The starting design is a nanobody modelled against a DUF3107 domain-containing protein from Micrococcales. Structures and outcomes throughout come from computation, not experiment.

Target: MQVKIGVQRVAREVVVDTELSTDEVTKAVSEALANNSPLVLADSHGQQVMVPAQAIAYVDIAGEPRGRVGFGG

Starting design: QVQLAESGGGLVQAGGSLRLSCAASGRTSSLVAMGWFRQAPGKERDFVAGISGFSGTTYYADSVKGRFTITRDNYKNTLYLQMDSLKPEDTAVYYCKGVRLRPRRLEPEYVWGQGTLVTVSS

Backbone model:
Amino acid sequence: MQVKIGVQRVAREVVVDTELSTDEVTKAVSEALANNSPLVLADSHGQQVMVPAQAIAYVDIAGEPRGRVGFGG
Amino acid sequence: QVQLAESGGGLVQAGGSLRLSCAASGRTSSLVAMGWFRQAPGKERDFVAGISGFSGTTYYADSVKGRFTITRDNYKNTLYLQMDSLKPEDTAVYYCKGVRLRPRRLEPEYVWGQGTLVTVSS
């Protein structure tokens, strides 16, 4: 699955071909933001991409938005 | 929109305890994470503790582990920070933070409270 990460102050997107599902990527982003720690995603070859939580502008997962996760729901 | 309001700050002697509260109002079910940050004079805001809306997992900065406890009451929509064994180094304005992810692109949106001052005297 292809994930595109927008990084604050960086024009070029970081592209990762991950083995994770949409739900697993969404959880990873949420946990990184909760911990104020880097988002770490590995590609299918085991190479890692690391983006500091405060530097994440967006994480684009083609065709599968997630909006139903939260404390009240 | 979500609004956050902190309370519970004050003056306390070293070794003492305080409990901070952060009341959340508005569309709070959209928050995927909440947490506490603090800012000492002349410094940037530093992470203190966080809690995931996904798992309920709690996270702590190394400097506060074992002394601070973050909890959330979903019924009251209120986040707490129990601060024990306080040190003068803990003196700061404490801010409550909420995080949403916009649904089409997981785009973080942050909401901050106005802050509550904690002063720890020696």

Residues are numbered sequentially along each chain, not by an antibody scheme. The binder's CDR2 lies against a target helix, where its S52, S55 and Y59 hydrogen-bond to E31, while framework residues F37 and F47 meet target N36. Binder L31, M34, I51 and R72 gather around F71 in the target's tail. In CDR3, V99, P108 and Y110 cover target L33, and L106 forms a backbone hydrogen bond with V59 on a target strand.

## Design 1

S29D+G53L ranks worse than the starting design. Binder S29 and G53 both graze the target's tail around G70 and F71, and neither replacement holds a steady contact. Added charge or bulk may be unwelcome beside the tail, but the two effects are not separated.

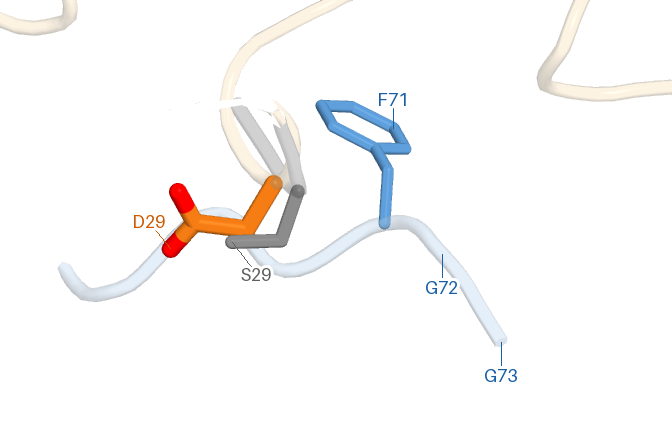
S29D near target F71, G72 and G73, with the old side chain gray, the new one orange and target residues blue. The close-ups each come from a single predicted structure, whose polar contacts are dashed; the text counts only contacts that most of the models share.

## Design 2

S29L+A33D+L101N+R105P produces a large predicted loss, with no reliable placement on the target. In the parent sequence, A33 rests against target A34, L101 against V29, and R105 against Y58 and D60. Polar groups at nonpolar contacts could be costly, as could proline beside the strand-pairing L106.

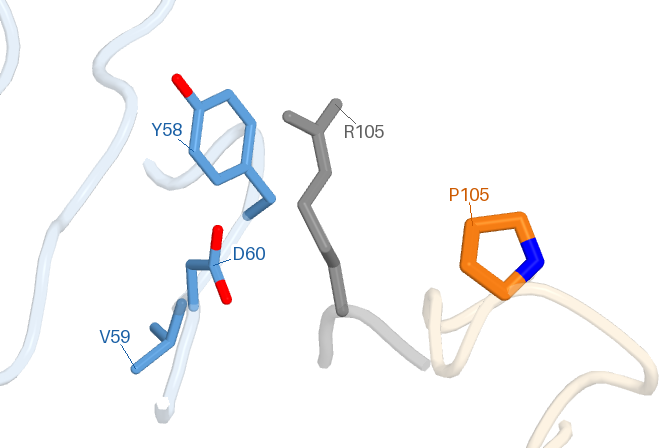
R105P, overlaid on the parent's pose, with target Y58, V59 and D60.

## Design 3

S52G is predicted to impair binding. Glycine lacks the hydroxyl that bonds to target E31 and only brushes A34 and F71. The bond from binder Y59 to E31 also disappears, suggesting that position 52 helps organize its neighbors around the carboxylate.

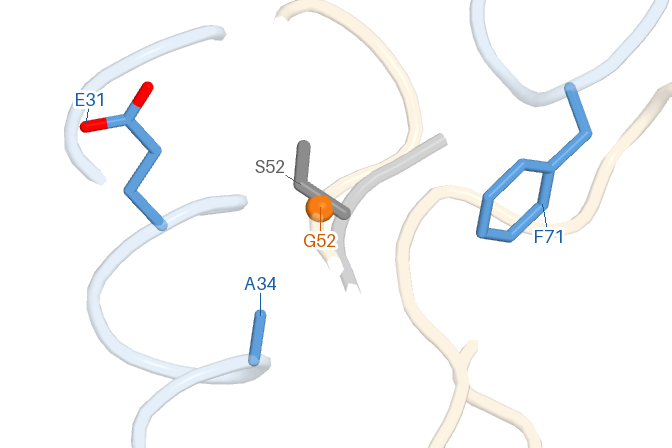
S52G with target E31, A34 and F71.

## Design 4

F54S gives a predicted gain and becomes the parent sequence. The phenylalanine lies across target T26, K27, S30 and V69, whereas serine gives up that packing and hydrogen-bonds to E31. A small polar residue apparently suits this site better than a ring, despite covering less surface.

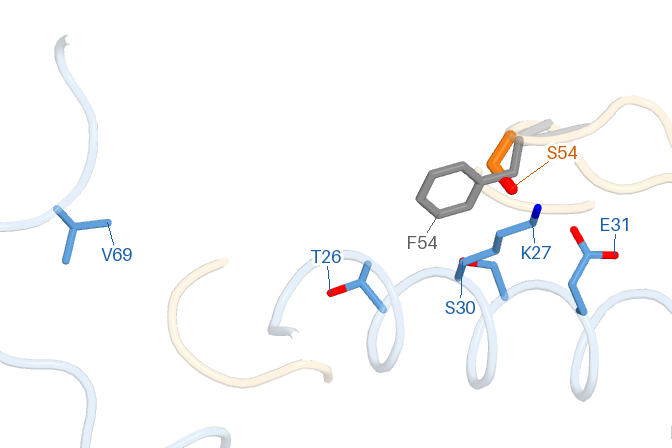
F54S with target T26, K27, S30, E31 and V69.

## Design 5

A33F+I51S+S52G+S55T ranks far worse, and the complex cannot be modelled with confidence. The substitutions put a ring where alanine meets target A34, shrink I51, and alter the serines that bond to E31. S52G is already unfavorable alone in design 3, and crowding at position 33 may add to the loss.

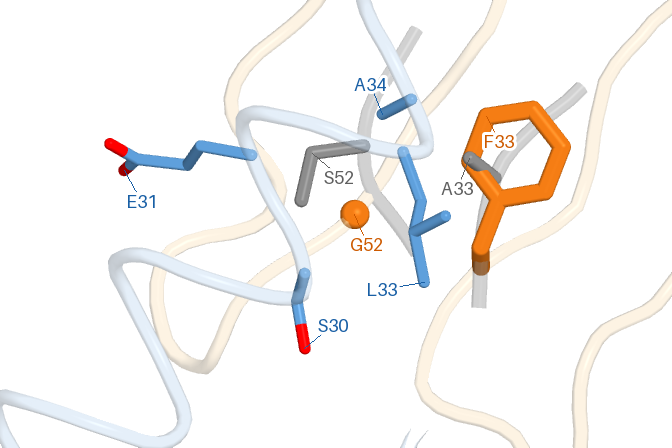
A33F and S52G with target S30, E31, L33 and A34.

## Design 6

S52A+T57N+V99I+R102G is predicted to be beneficial, and all four substitutions are carried forward. A52 cannot hydrogen-bond to target E31, but N57 now does, where threonine made only glancing contact. I99 keeps the packing against target L33, and G102 makes a backbone hydrogen bond to R66 where arginine had no stable partner.

The asparagine may compensate for the missing serine hydroxyl, although no substitution can be credited alone. In this parent, binder S54 bonds to the backbone of target V69 instead of to E31.

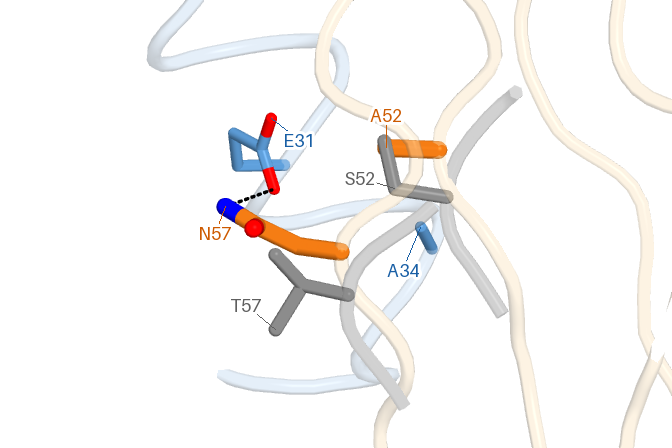
S52A and T57N with target E31 and A34.

## Design 7

For G50T+S55N+R105L+L106F, the result is a large predicted loss and an uncertain pose. The parent's G50 sits just beside target A34, S55 bonds to E31, R105 lies on Y58 and D60, and L106 fits among T26, V59 and R66. Larger residues at 50, 55 or 106 may not fit, and leucine at 105 removes a positive charge beside an aspartate.

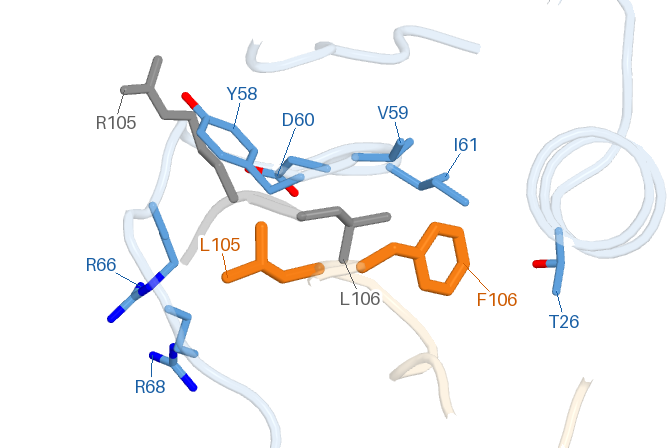
L106F and R105L with target T26, Y58, V59, D60, I61, R66 and R68.

## Design 8

A52T+S54F+S55T+P108R is predicted to be strongly deleterious. No dependable pose emerges, so only the parent's contacts offer clues. The design restores the less favored ring at 54 and adds branching near target E31. It also replaces the proline that sits against target L33 and I56 with a charged residue, probably a poor match for that nonpolar patch.

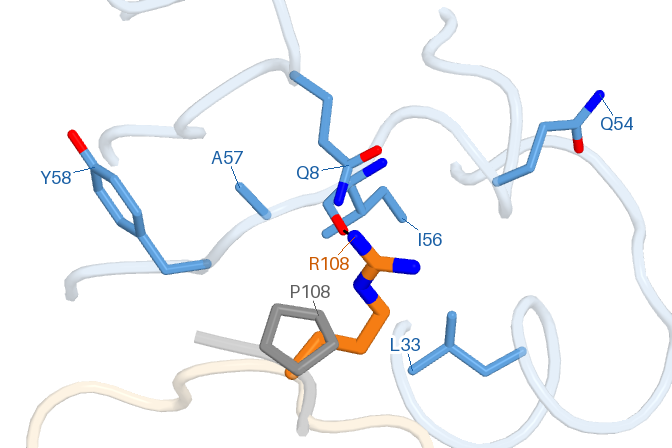
P108R with target Q8, L33, Q54, I56, A57 and Y58.

## Design 9

Y59L+R105K+L106F+Y110L ranks far below the parent sequence and finds no convincing placement. Leucine cannot reproduce the hydrogen bond from binder Y59 to target E31, and it offers less surface to A34 and N35. Lysine keeps the charge at 105, and Y110 is only marginally in contact in this parent. L106F recurs from design 7, again without being isolated.

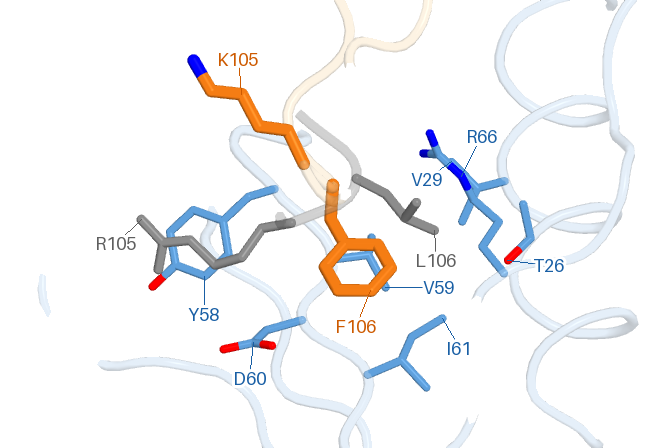
L106F and R105K, overlaid on the parent's pose, with target T26, V29, Y58, V59, D60, I61 and R66.

## Design 10

L106V is predicted to impair binding severely, leaving the pose unresolved. Leucine reaches target T26, V59 and R66 while its backbone pairs with V59. Valine is also hydrophobic, but it is shorter and branches closer to the backbone. The size of the loss from this one substitution suggests that side-chain shape matters here as well as hydrophobicity.

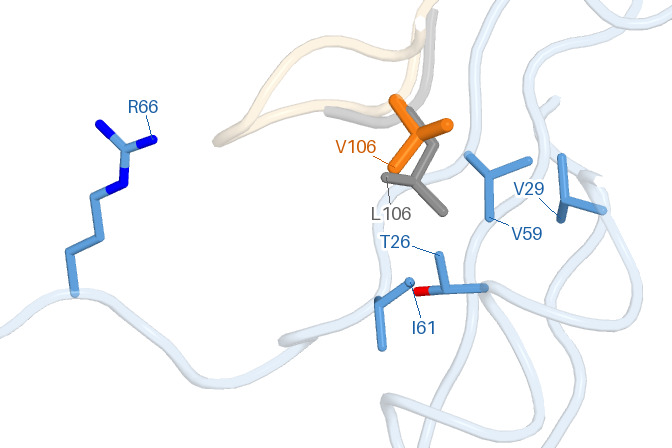
L106V with target T26, V29, V59, I61 and R66.

## Design 11

L101F+E109L ranks better and becomes the new parent sequence. Leucine at 101 contacts only target V29, while phenylalanine spreads across V29, S30 and L33 on the helix face. Position 109 has no persistent contact before or after, and binder E107 loses its packing against target Y58. The wider coverage by the ring is a plausible source of the gain, though E109L may contribute indirectly.

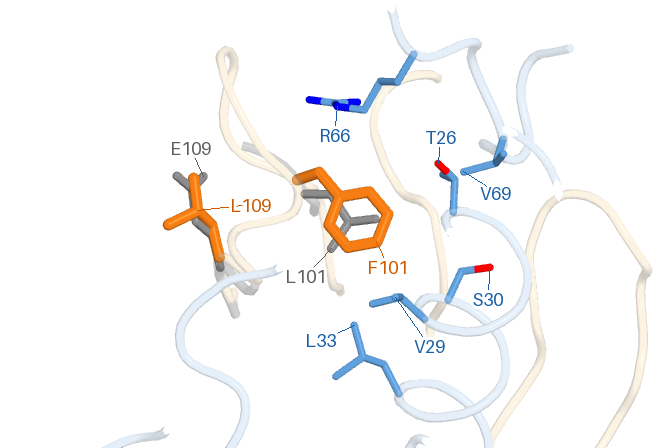
L101F and E109L with target T26, V29, S30, L33, R66 and V69.

## Design 12

With L31F+V32G+N57H+P103Q, predicted binding falls sharply and no credible pose remains. In the parent, L31 holds target F71 through both packing and a backbone hydrogen bond, and V32 contacts S30 and V69. Enlarging one and removing the other's side chain could loosen the hold on the tail. N57H also changes a partner of target E31, while P103 makes only slight contact with R66.

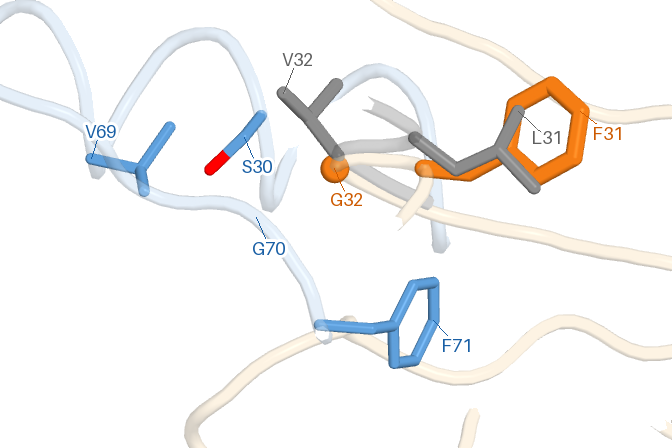
V32G and L31F, overlaid on the parent's pose, with target S30, V69, G70 and F71.

## Design 13

I51L+F101Y brings a large predicted loss, and its placement is unreliable. Both substitutions are chemically conservative, but I51 lies against target F71 and F101 against V29, S30 and L33. Shifted branching at 51 or a hydroxyl on a largely nonpolar surface could each be responsible.

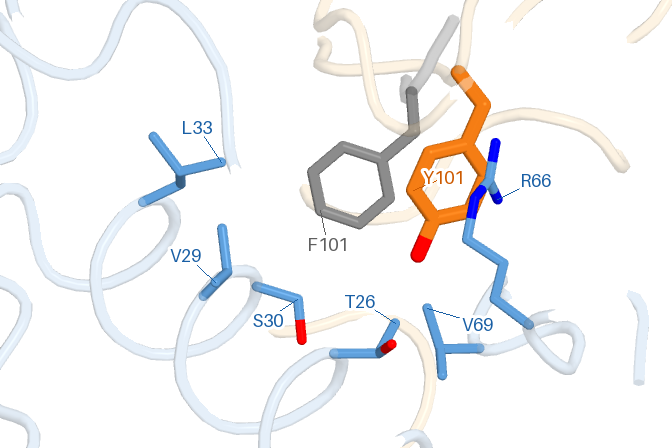
F101Y, overlaid on the parent's pose, with target T26, V29, S30, L33, R66 and V69.

## Design 14

G53R+G102N is predicted to be deleterious. Neither new side chain settles against the target, and G102 has no steady contact in this parent either. Binder L31 loses its backbone bond and packing with target F71, and V32 leaves S30, although R105 gains a salt bridge to D60. Together with design 1, this suggests that a large residue at 53 disturbs the tail.

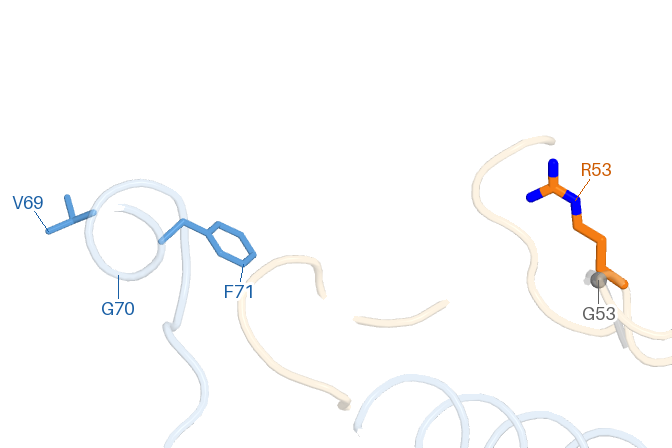
G53R with target V69, G70 and F71.

## Design 15

S30Y+A52K+S54R+L106M ranks much worse. K52 adds packing against target S30, E31 and A34, and Y30 skims G70 and F71. M106 keeps leucine's contacts, including the backbone bond to V59, and also reaches I61.

However, R54 loses the serine's backbone bond to target V69, binder L31 loses its bond to F71, and V32 comes away from S30 and V69. The weakened hold on the tail appears to outweigh the added packing.

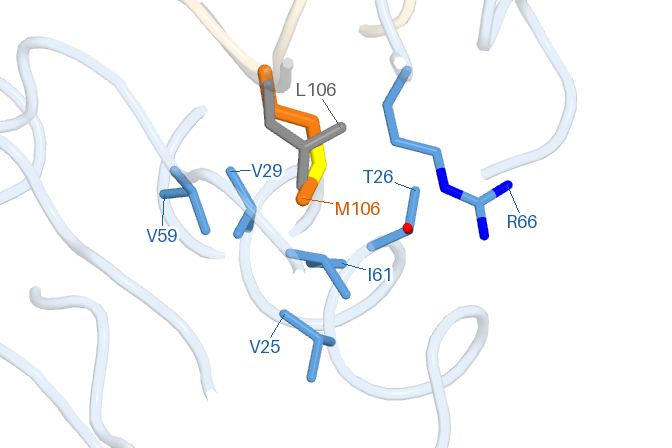
L106M with target V25, T26, V29, V59, I61 and R66.

## Design 16

A52S+S54F+N57T+G102R, which restores four starting residues, gives a predicted loss. S52 regains its bond to target E31, but T57 loses the one asparagine makes. F54 again covers target T26, K27, S30 and V69 at the expense of the backbone bond to V69, and R102 finds no partner.

Elsewhere, binder V32 and F101 lose contact with target S30, while R105 trades packing for a salt bridge with D60 and E107 returns to Y58. The result agrees with the preference for serine at 54 in design 4.

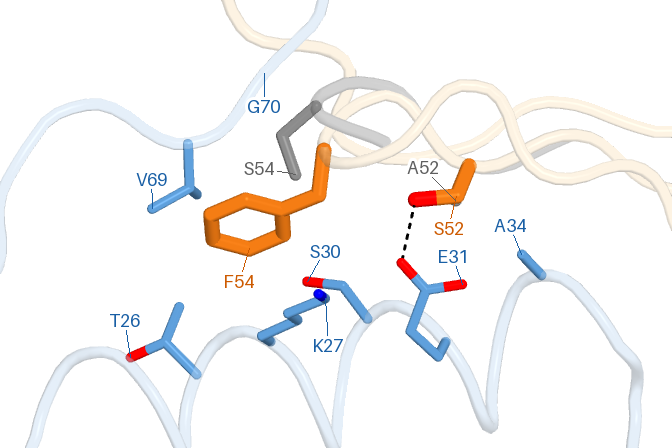
S54F and A52S with target T26, K27, S30, E31, A34, V69 and G70.

## Design 17

S54N+N57Y+L106Y+E107D is predicted to impair binding greatly and yields no trustworthy pose. It alters the parent's links from S54 to target V69 and from N57 to E31, and places a polar ring where L106 meets T26, V29 and V59. Given design 10, position 106 is a reasonable suspect, while E107 is only peripheral to target A57 and Y58.

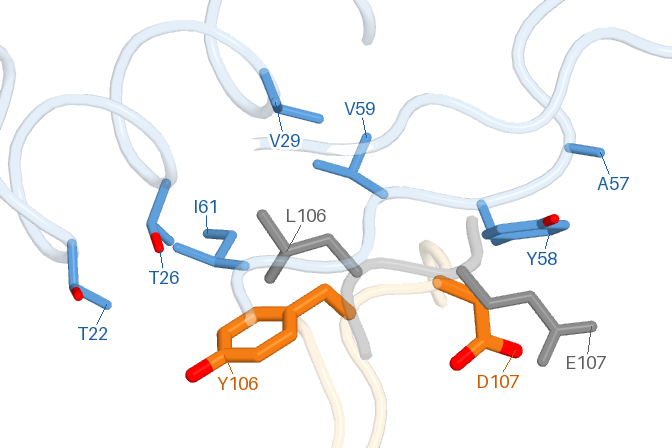
L106Y and E107D with target T22, T26, V29, A57, Y58, V59 and I61.

## Best design and target preferences

The best sequence is design 11, carrying S52A+F54S+T57N+V99I+L101F+R102G+E109L. It ranks far better than the starting design, and its interface is predicted with confidence.

Final design: QVQLAESGGGLVQAGGSLRLSCAASGRTSSLVAMGWFRQAPGKERDFVAGIAGSSGNTYYADSVKGRFTITRDNYKNTLYLQMDSLKPEDTAVYYCKGIRFGPRRLEPLYVWGQGTLVTVSS

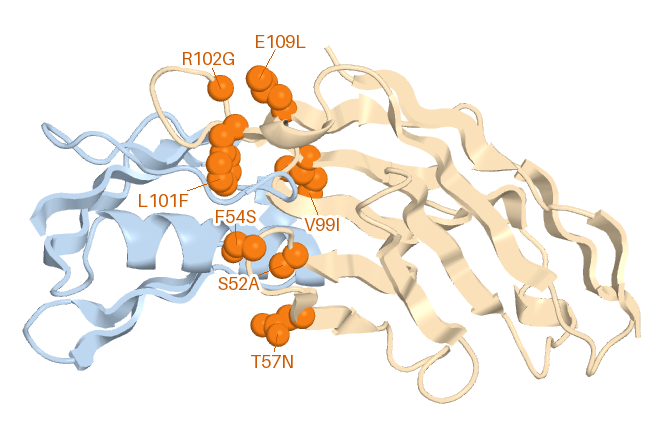
The final complex, with the target pale blue, the binder pale orange and the side chains that differ from the start as orange spheres.

The predictions favor nonpolar cover for target V29 and L33, supplied by binder I99, F101 and P108. They favor leucine at 106, pairing with the strand at target V59, with R105 alongside Y58 and D60. Target E31 is best served by hydrogen-bond donors, here S55, N57 and Y59, while binder A33 meets A34 and framework F37 and F47 meet N36.

The target's tail appears just as important. Binder L31, M34, I51 and R72 enclose F71, V32 contacts V69, and a small serine at 54 bonds to the V69 backbone. Single substitutions argue against valine at 106, phenylalanine at 54 and, in the starting background, glycine at 52. Combined substitutions more tentatively argue against bulk at 52 and 53, polar groups at 101, and rings at 106. Extra packing or a new salt bridge does not rescue the predicted binding of designs that loosen their hold on the tail.